Biochemist: The target is a branched-chain amino acid aminotransferase from a Bacteroidota bacterium, possibly a single domain of it: MENIDWKNLPFGYLKTDWNIRCYFRNGKWGELETSSSEYVNIHIAATGLHYGQEAFEGMKAFRGKDGKVRVFRWNENAERFRRSAAGIRMAEVPEEIFKEAVWKAIGMNERFIPPYGSDAALYVRPVMFGTGAEVGVKPAKEYLFIVFVTPVGRHI
The binder is an 83-residue miniprotein, and the starting design reads: MSEAVKEALREIGLTEEDVKNAKDVFAKREGDVYSLLLAMKDGYMRVTKDVATGEYAINILDMEGNTSKIDPKNAEEVKEYLR
Where does the binder sit, and what holds it there?

Structural biologist: It covers a target helix running from about Glu100 to Arg111, plus nearby strand and loop residues such as Asp17, Trp18, Thr34 and Val69. The contacts come from five binder strands. On the first, Asp24 pairs with the target's Lys104, Phe26 lies against Trp18, Thr34 and Met108, and Glu30 pairs with Arg111. On the third, Arg46 pairs with Glu110, and Tyr44 rests on the same helix. Leu37 and Leu61 add greasy contacts, while Gly65 and Thr67 hydrogen-bond to a target strand. All of this is modelled: the structures are computed, and the binding changes we discuss are predictions, not measurements.

Biochemist: Start with K28I. Lys28, on the first strand, lies against the target's Asp17 and Trp18. True or false: this variant is predicted to bind less tightly than the starting design.

Structural biologist: False; predicted binding is roughly equal, so the starting design remains the best so far. Ile28 still touches Asp17 and Trp18. The lysine made no salt bridge here, so losing its charge probably costs little.

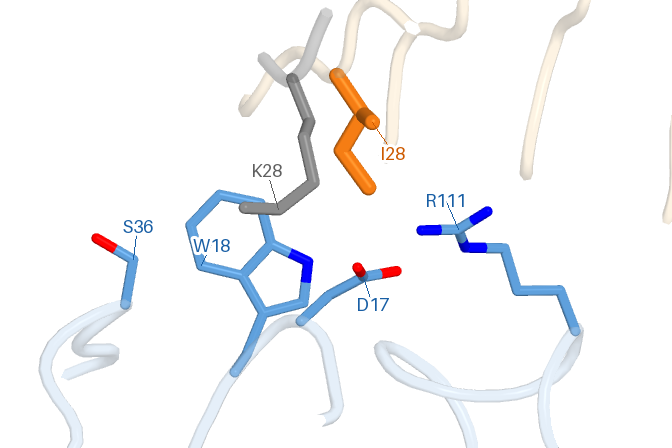
Close-up of K28I, old side chain gray and new one orange, with target residues Asp17, Trp18, Ser36 and Arg111 in blue. These views use one predicted model apiece and draw its polar contacts as dashes; some don't hold up in repeat predictions, and the text doesn't count them.

Biochemist: Next, R46L on the third strand. Arg46 forms a salt bridge with the target's Glu110 and also lies along Arg111. Is the leucine a gain or a loss for predicted binding, in your view?

Structural biologist: Seemingly a loss, and a large one, so the change is dropped. The model finds no placement it trusts for this variant. Leucine has no charge to offer Glu110, which is the likely reason.

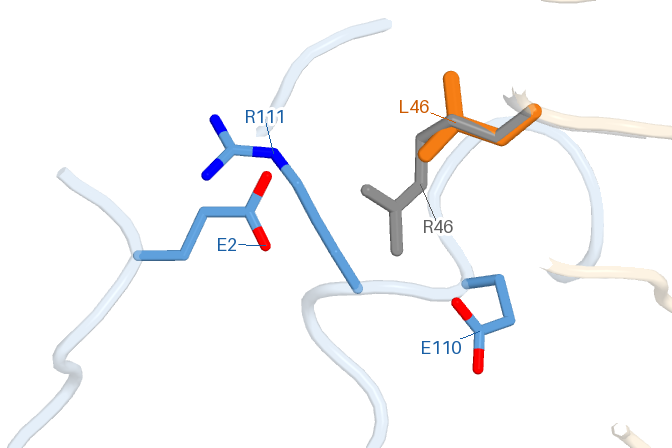
Close-up of R46L laid onto the earlier design's pose, with target residues Glu2, Glu110 and Arg111.

Biochemist: Now E30A. Glu30, on the first strand, pairs with the target's Arg111, though it also sits near Asp17, another negative charge. What is the impact on predicted binding strength?

Structural biologist: It decreases sharply, and Glu30 stays. No reliable pose emerges with Ala30. Alanine relieves the repulsion from Asp17 but also gives up the pairing with Arg111, and the pairing probably matters more.

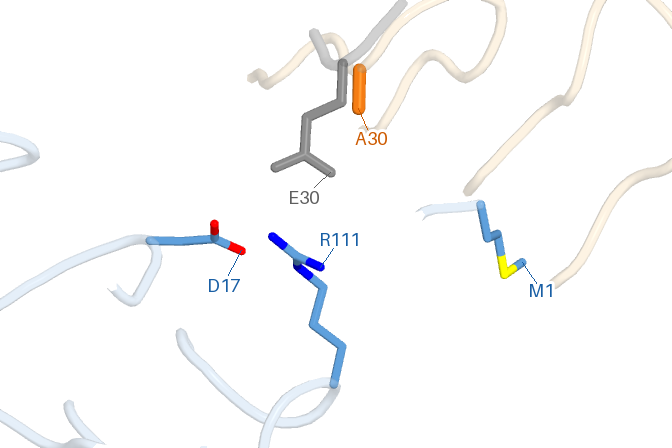
Close-up of E30A, with target residues Met1, Asp17 and Arg111.

Biochemist: Back to position 46 with R46T, which swaps the partner of the target's Glu110 for a small polar residue. What is the expected affinity change?

Structural biologist: A large decrease, so Arg46 is kept. Again the model cannot place the binder with confidence. Threonine is polar but uncharged and shorter, so it probably cannot stand in for the arginine.

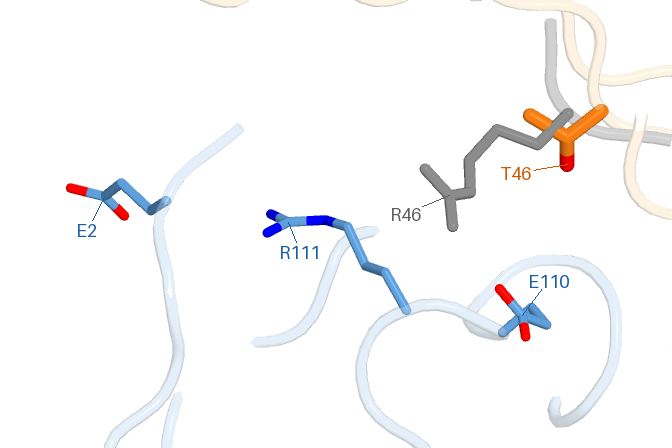
Close-up of R46T, with target residues Glu2, Glu110 and Arg111.

Biochemist: And R46E, which puts a negative charge where Arg46 meets the target's Glu110 and Arg111? What outcome for binding would you anticipate?

Structural biologist: A steep predicted decline; the starting design is still the best so far. There is no trustworthy pose. Glutamate could in principle suit Arg111, but it would face Glu110 with like charge, which probably hurts.

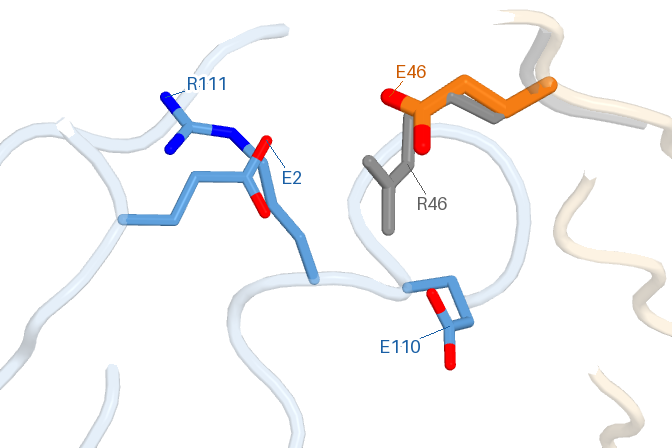
Close-up of R46E laid onto the earlier design's pose, with target residues Glu2, Glu110 and Arg111.

Biochemist: Let's move to the fourth strand and L61M. Leu61 touches the target's Val69 and Ile106. In which direction does methionine push predicted binding?

Structural biologist: Upward, by a plain margin, and L61M is carried forward in the new best design so far. Met61 keeps both contacts and adds Trp103 and Gly107. The longer, still greasy side chain likely covers more of the helix.

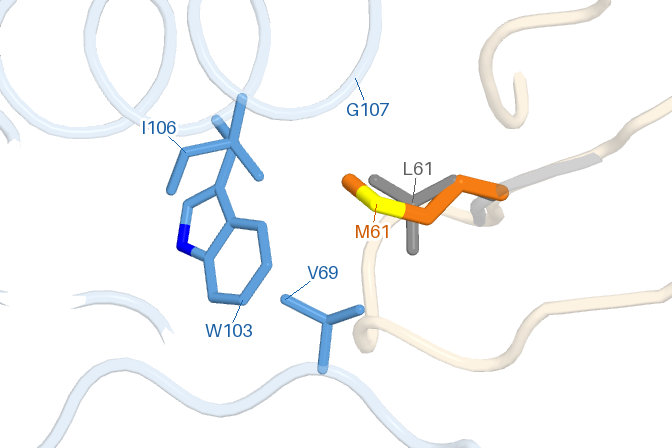
Close-up of L61M, with target residues Val69, Trp103, Ile106 and Gly107.

Biochemist: With Met61 in place, try R46E again. Arg46 still holds the target's Glu110 and lies on Arg111. True or false: the variant is predicted to bind less tightly than the best design so far.

Structural biologist: True, and by a wide margin; the change is not kept. Once more the model settles on no dependable pose. The better contact at position 61 does not rescue the charge reversal, and repulsion from Glu110 remains the likely problem.

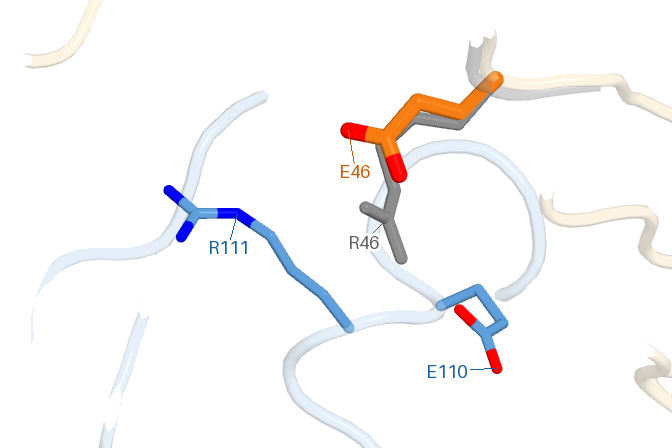
Close-up of R46E laid onto the earlier design's pose, with target residues Glu110 and Arg111.

Biochemist: What about E30Q? Glu30 pairs with the target's Arg111 but has the acidic Glu2 and Asp17 close by. Glutamine keeps the size and removes the charge. A gain or a loss, as predicted?

Structural biologist: Seemingly a heavy loss, so Glu30 stays. Gln30 makes only marginal contact with Arg111. With size nearly unchanged, the missing negative charge is the likely reason, which agrees with the alanine result.

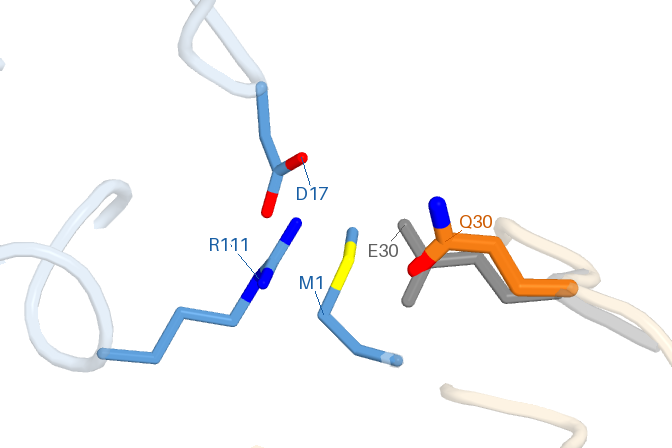
Close-up of E30Q, with target residues Met1, Asp17 and Arg111.

Biochemist: Position 28 again, now K28Y. Lys28 lies against the target's Asp17 and Trp18, and tyrosine brings a ring. Identify the impact on predicted binding strength.

Structural biologist: Strength falls steeply, and Lys28 is retained. The variant has no pose the model stands behind, so the contacts cannot say why. Isoleucine was tolerated here, so lost charge alone is a poor explanation; the bulk of the ring may be the trouble.

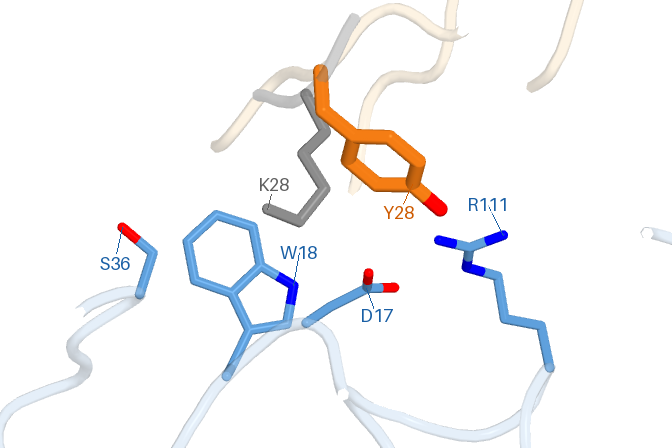
Close-up of K28Y, with target residues Asp17, Trp18, Ser36 and Arg111.

Biochemist: Now F26V, in the middle of the first strand. Phe26 touches the target's Trp18, Thr34 and Met108. What is the expected affinity change when that ring becomes a small valine?

Structural biologist: A large increase, and F26V joins L61M in the best design so far. Val26 keeps Trp18 and Thr34 but loses Met108. Nearby, the binder's Lys23 now pairs with the target's Glu100, and Asp24 hydrogen-bonds to Thr34 and lies closer along Lys104. The smaller side chain probably lets these polar neighbours settle.

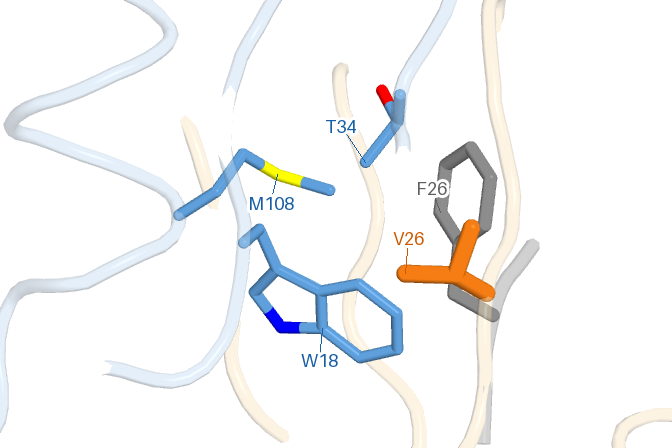
Close-up of F26V, with target residues Trp18, Thr34 and Met108.

Biochemist: If you tried V26Y on that design, replacing a valine that touches the target's Trp18 and Thr34, what outcome for binding would you anticipate?

Structural biologist: A large predicted decline, so Val26 stays. Tyr26 actually gains contacts: it reaches Met108 and hydrogen-bonds to Thr34. But Lys23 loses Glu100, and Asp24 loses its hydrogen bond to Thr34. A big ring here seems to cost more around it than it earns.

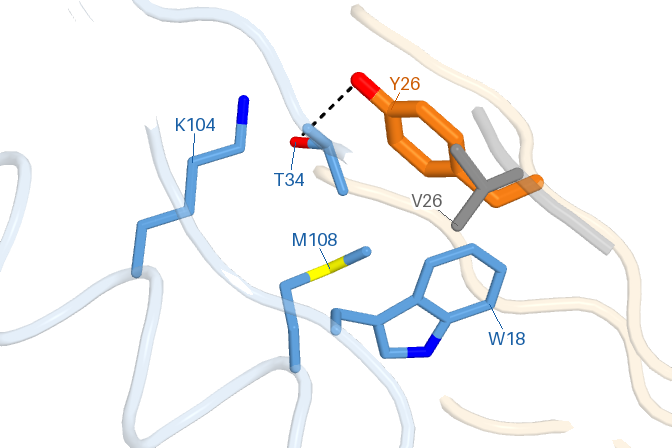
Close-up of V26Y, with target residues Trp18, Thr34, Lys104 and Met108.

Biochemist: On the second strand, L37F. Leu37 now rests on the target's Trp18 and Met108. In which direction does phenylalanine push predicted binding?

Structural biologist: Upward, plainly, and L37F is carried forward. Phe37 holds Trp18 and Met108 and also reaches Asp17. Lys28 gains a hydrogen bond to Asp17's backbone, and Glu30 is no longer crowded by that acid. A broad aromatic face probably suits Trp18 and Met108 better than leucine does.

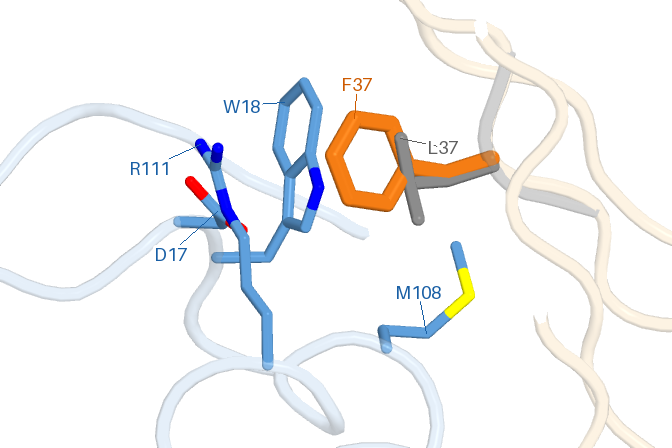
Close-up of L37F, with target residues Asp17, Trp18, Met108 and Arg111.

Biochemist: Then N66W on the fifth strand, where Asn66 only just reaches the target's Lys68. True or false: the variant is predicted to bind less tightly than the best design so far.

Structural biologist: False; binding is predicted to be roughly equal, so the change is not carried forward. Trp66 lies against the target's Asp66 and Lys68, and Thr67 gains a backbone hydrogen bond with Gly67. The contacts don't explain why this brings no benefit.

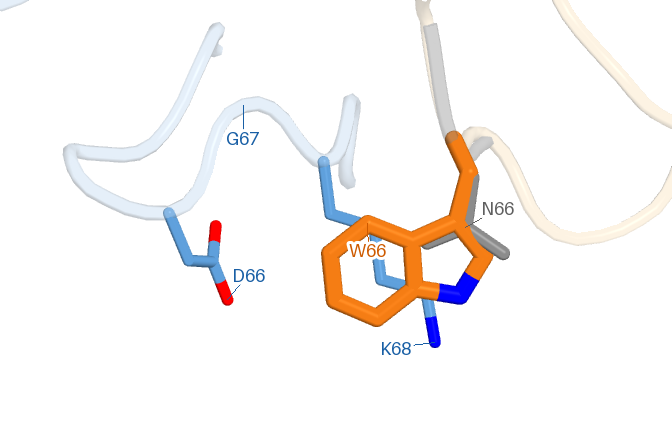
Close-up of N66W, with target residues Asp66, Gly67 and Lys68.

Biochemist: Next door is G65V. Gly65 has no side chain, and its backbone hydrogen-bonds with that of the target's Val69. Would valine be a gain or a loss for predicted binding?

Structural biologist: Seemingly a severe loss, so Gly65 stays. Val65 keeps the backbone bond and touches Lys68, Val69 and Trp103, yet Lys23 loses its salt bridge with Glu100. The contacts don't fully account for the size of the drop; a side chain may simply crowd this spot.

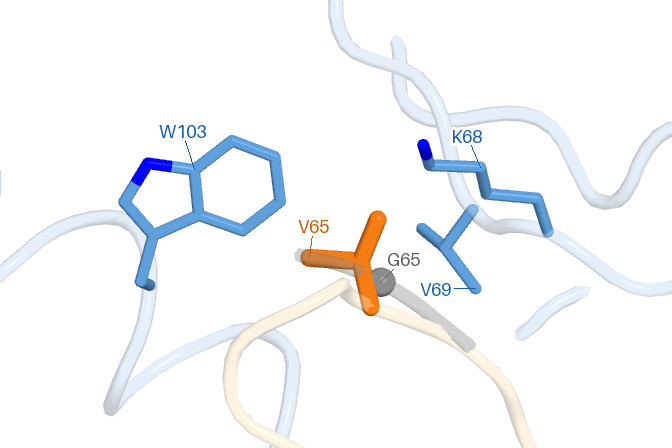
Close-up of G65V, with target residues Lys68, Val69 and Trp103.

Biochemist: A39W, on the second strand, puts a large ring where Ala39 lightly meets the target's Lys104 and Met108. Identify its impact on predicted binding strength.

Structural biologist: Essentially unaffected, so Ala39 is kept. Trp39 hydrogen-bonds to Glu100 and covers Trp103 and Lys104. In exchange, the binder's Tyr44 lets go of Trp103 and Lys104, and Lys28 loses its bond to Asp17's backbone. New contacts and lost ones may roughly cancel.

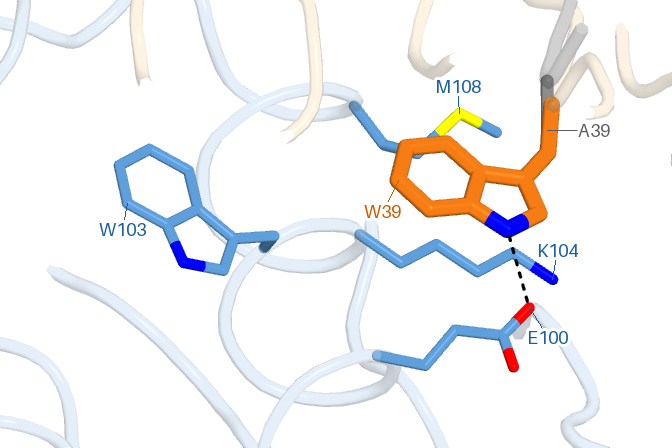
Close-up of A39W, with target residues Glu100, Trp103, Lys104 and Met108.

Biochemist: Lys28 now has a salt bridge and a backbone hydrogen bond to the target's Asp17, besides touching Trp18. What is the expected affinity change for K28M?

Structural biologist: None to speak of, and the best design so far is unchanged. Met28 gives up both polar links but still lies against Asp17 and Trp18. That contact probably makes up for the lost charge, much as it did with isoleucine.

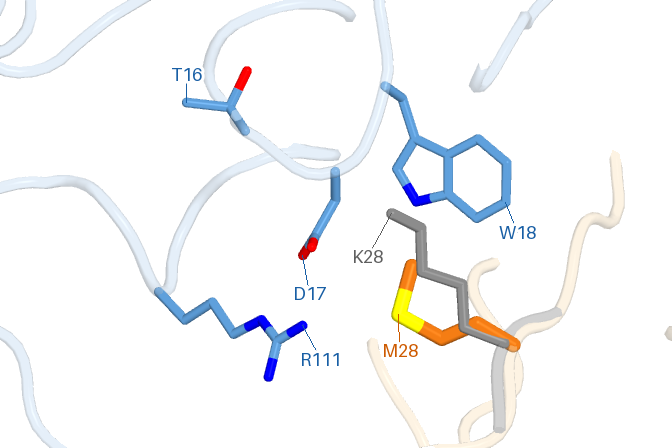
Close-up of K28M, with target residues Thr16, Asp17, Trp18 and Arg111.

Biochemist: And V26A? Val26 touches the target's Trp18 and Thr34, and alanine is smaller still. What outcome for binding would you anticipate?

Structural biologist: Essentially no predicted change, so valine stays. Ala26 keeps Trp18 but loses Thr34, and Lys28's salt bridge with Asp17 goes too. Being small seems to matter more here than the exact side chain.

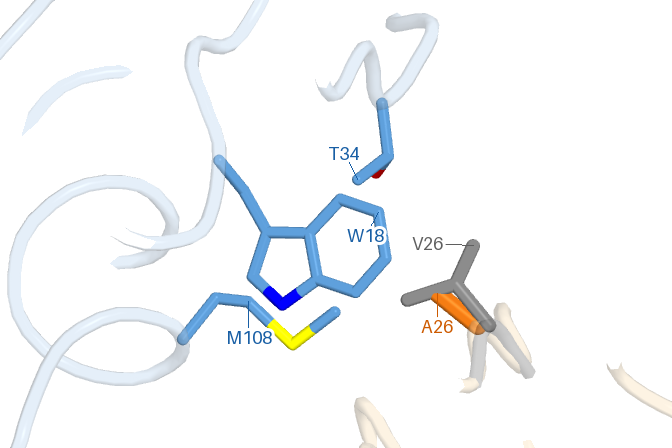
Close-up of V26A, with target residues Trp18, Thr34 and Met108.

Biochemist: Position 37 once more, with F37M. Phe37 covers the target's Asp17, Trp18 and Met108. In which direction does methionine push predicted binding?

Structural biologist: Downward, plainly, so Phe37 is kept. Met37 still touches Trp18 and Met108 but not Asp17, and Lys28 loses its hydrogen bond there. K28M lost that same bond at no predicted cost, so the missing aromatic ring is the likelier reason.

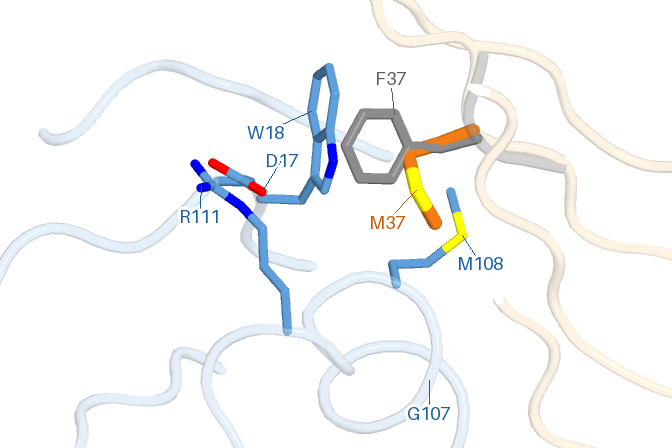
Close-up of F37M, with target residues Asp17, Trp18, Gly107, Met108 and Arg111.

Biochemist: So which design comes out best overall?

Structural biologist: The one carrying L61M, F26V and L37F, predicted to bind far better than the starting design: MSEAVKEALREIGLTEEDVKNAKDVVAKREGDVYSLFLAMKDGYMRVTKDVATGEYAINIMDMEGNTSKIDPKNAEEVKEYLR

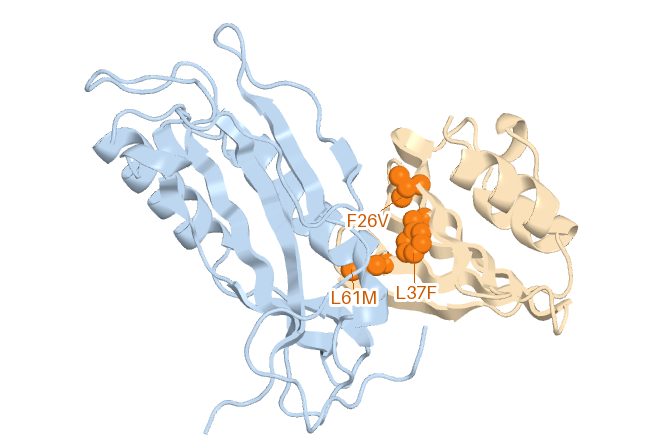
The whole final complex, target pale blue and binder pale orange, with the side chains that differ from the start as orange spheres.

Biochemist: What, then, does this target want from a binder?

Structural biologist: The predictions favor charges matched to the end of the helix. Position 46 needs arginine for the target's Glu110; leucine, threonine and glutamate all fail there. Position 30 needs glutamate for Arg111, since neither alanine nor the like-sized glutamine replaces it.

Between those charges, shape matters. Position 26 should be small: valine and alanine rank alike, while phenylalanine and tyrosine do far worse. Position 37 wants phenylalanine over Trp18 and Met108, ahead of leucine or methionine. Position 61 favors methionine over leucine, reaching along Val69, Trp103, Ile106 and Gly107. Position 65 should stay glycine, though only valine has been tried against it.

Position 28 is forgiving: lysine, isoleucine and methionine come out about even, but tyrosine should be avoided. Asp24, Tyr44 and Thr67 also make contacts in the final model, but no change tests them, so their importance remains open.

The broader caution is against counting contacts. Tryptophan at 39 or 66 adds some without a predicted gain, and tyrosine at 26 adds some alongside a large predicted loss. A new side chain has to leave its neighbours' good contacts in place.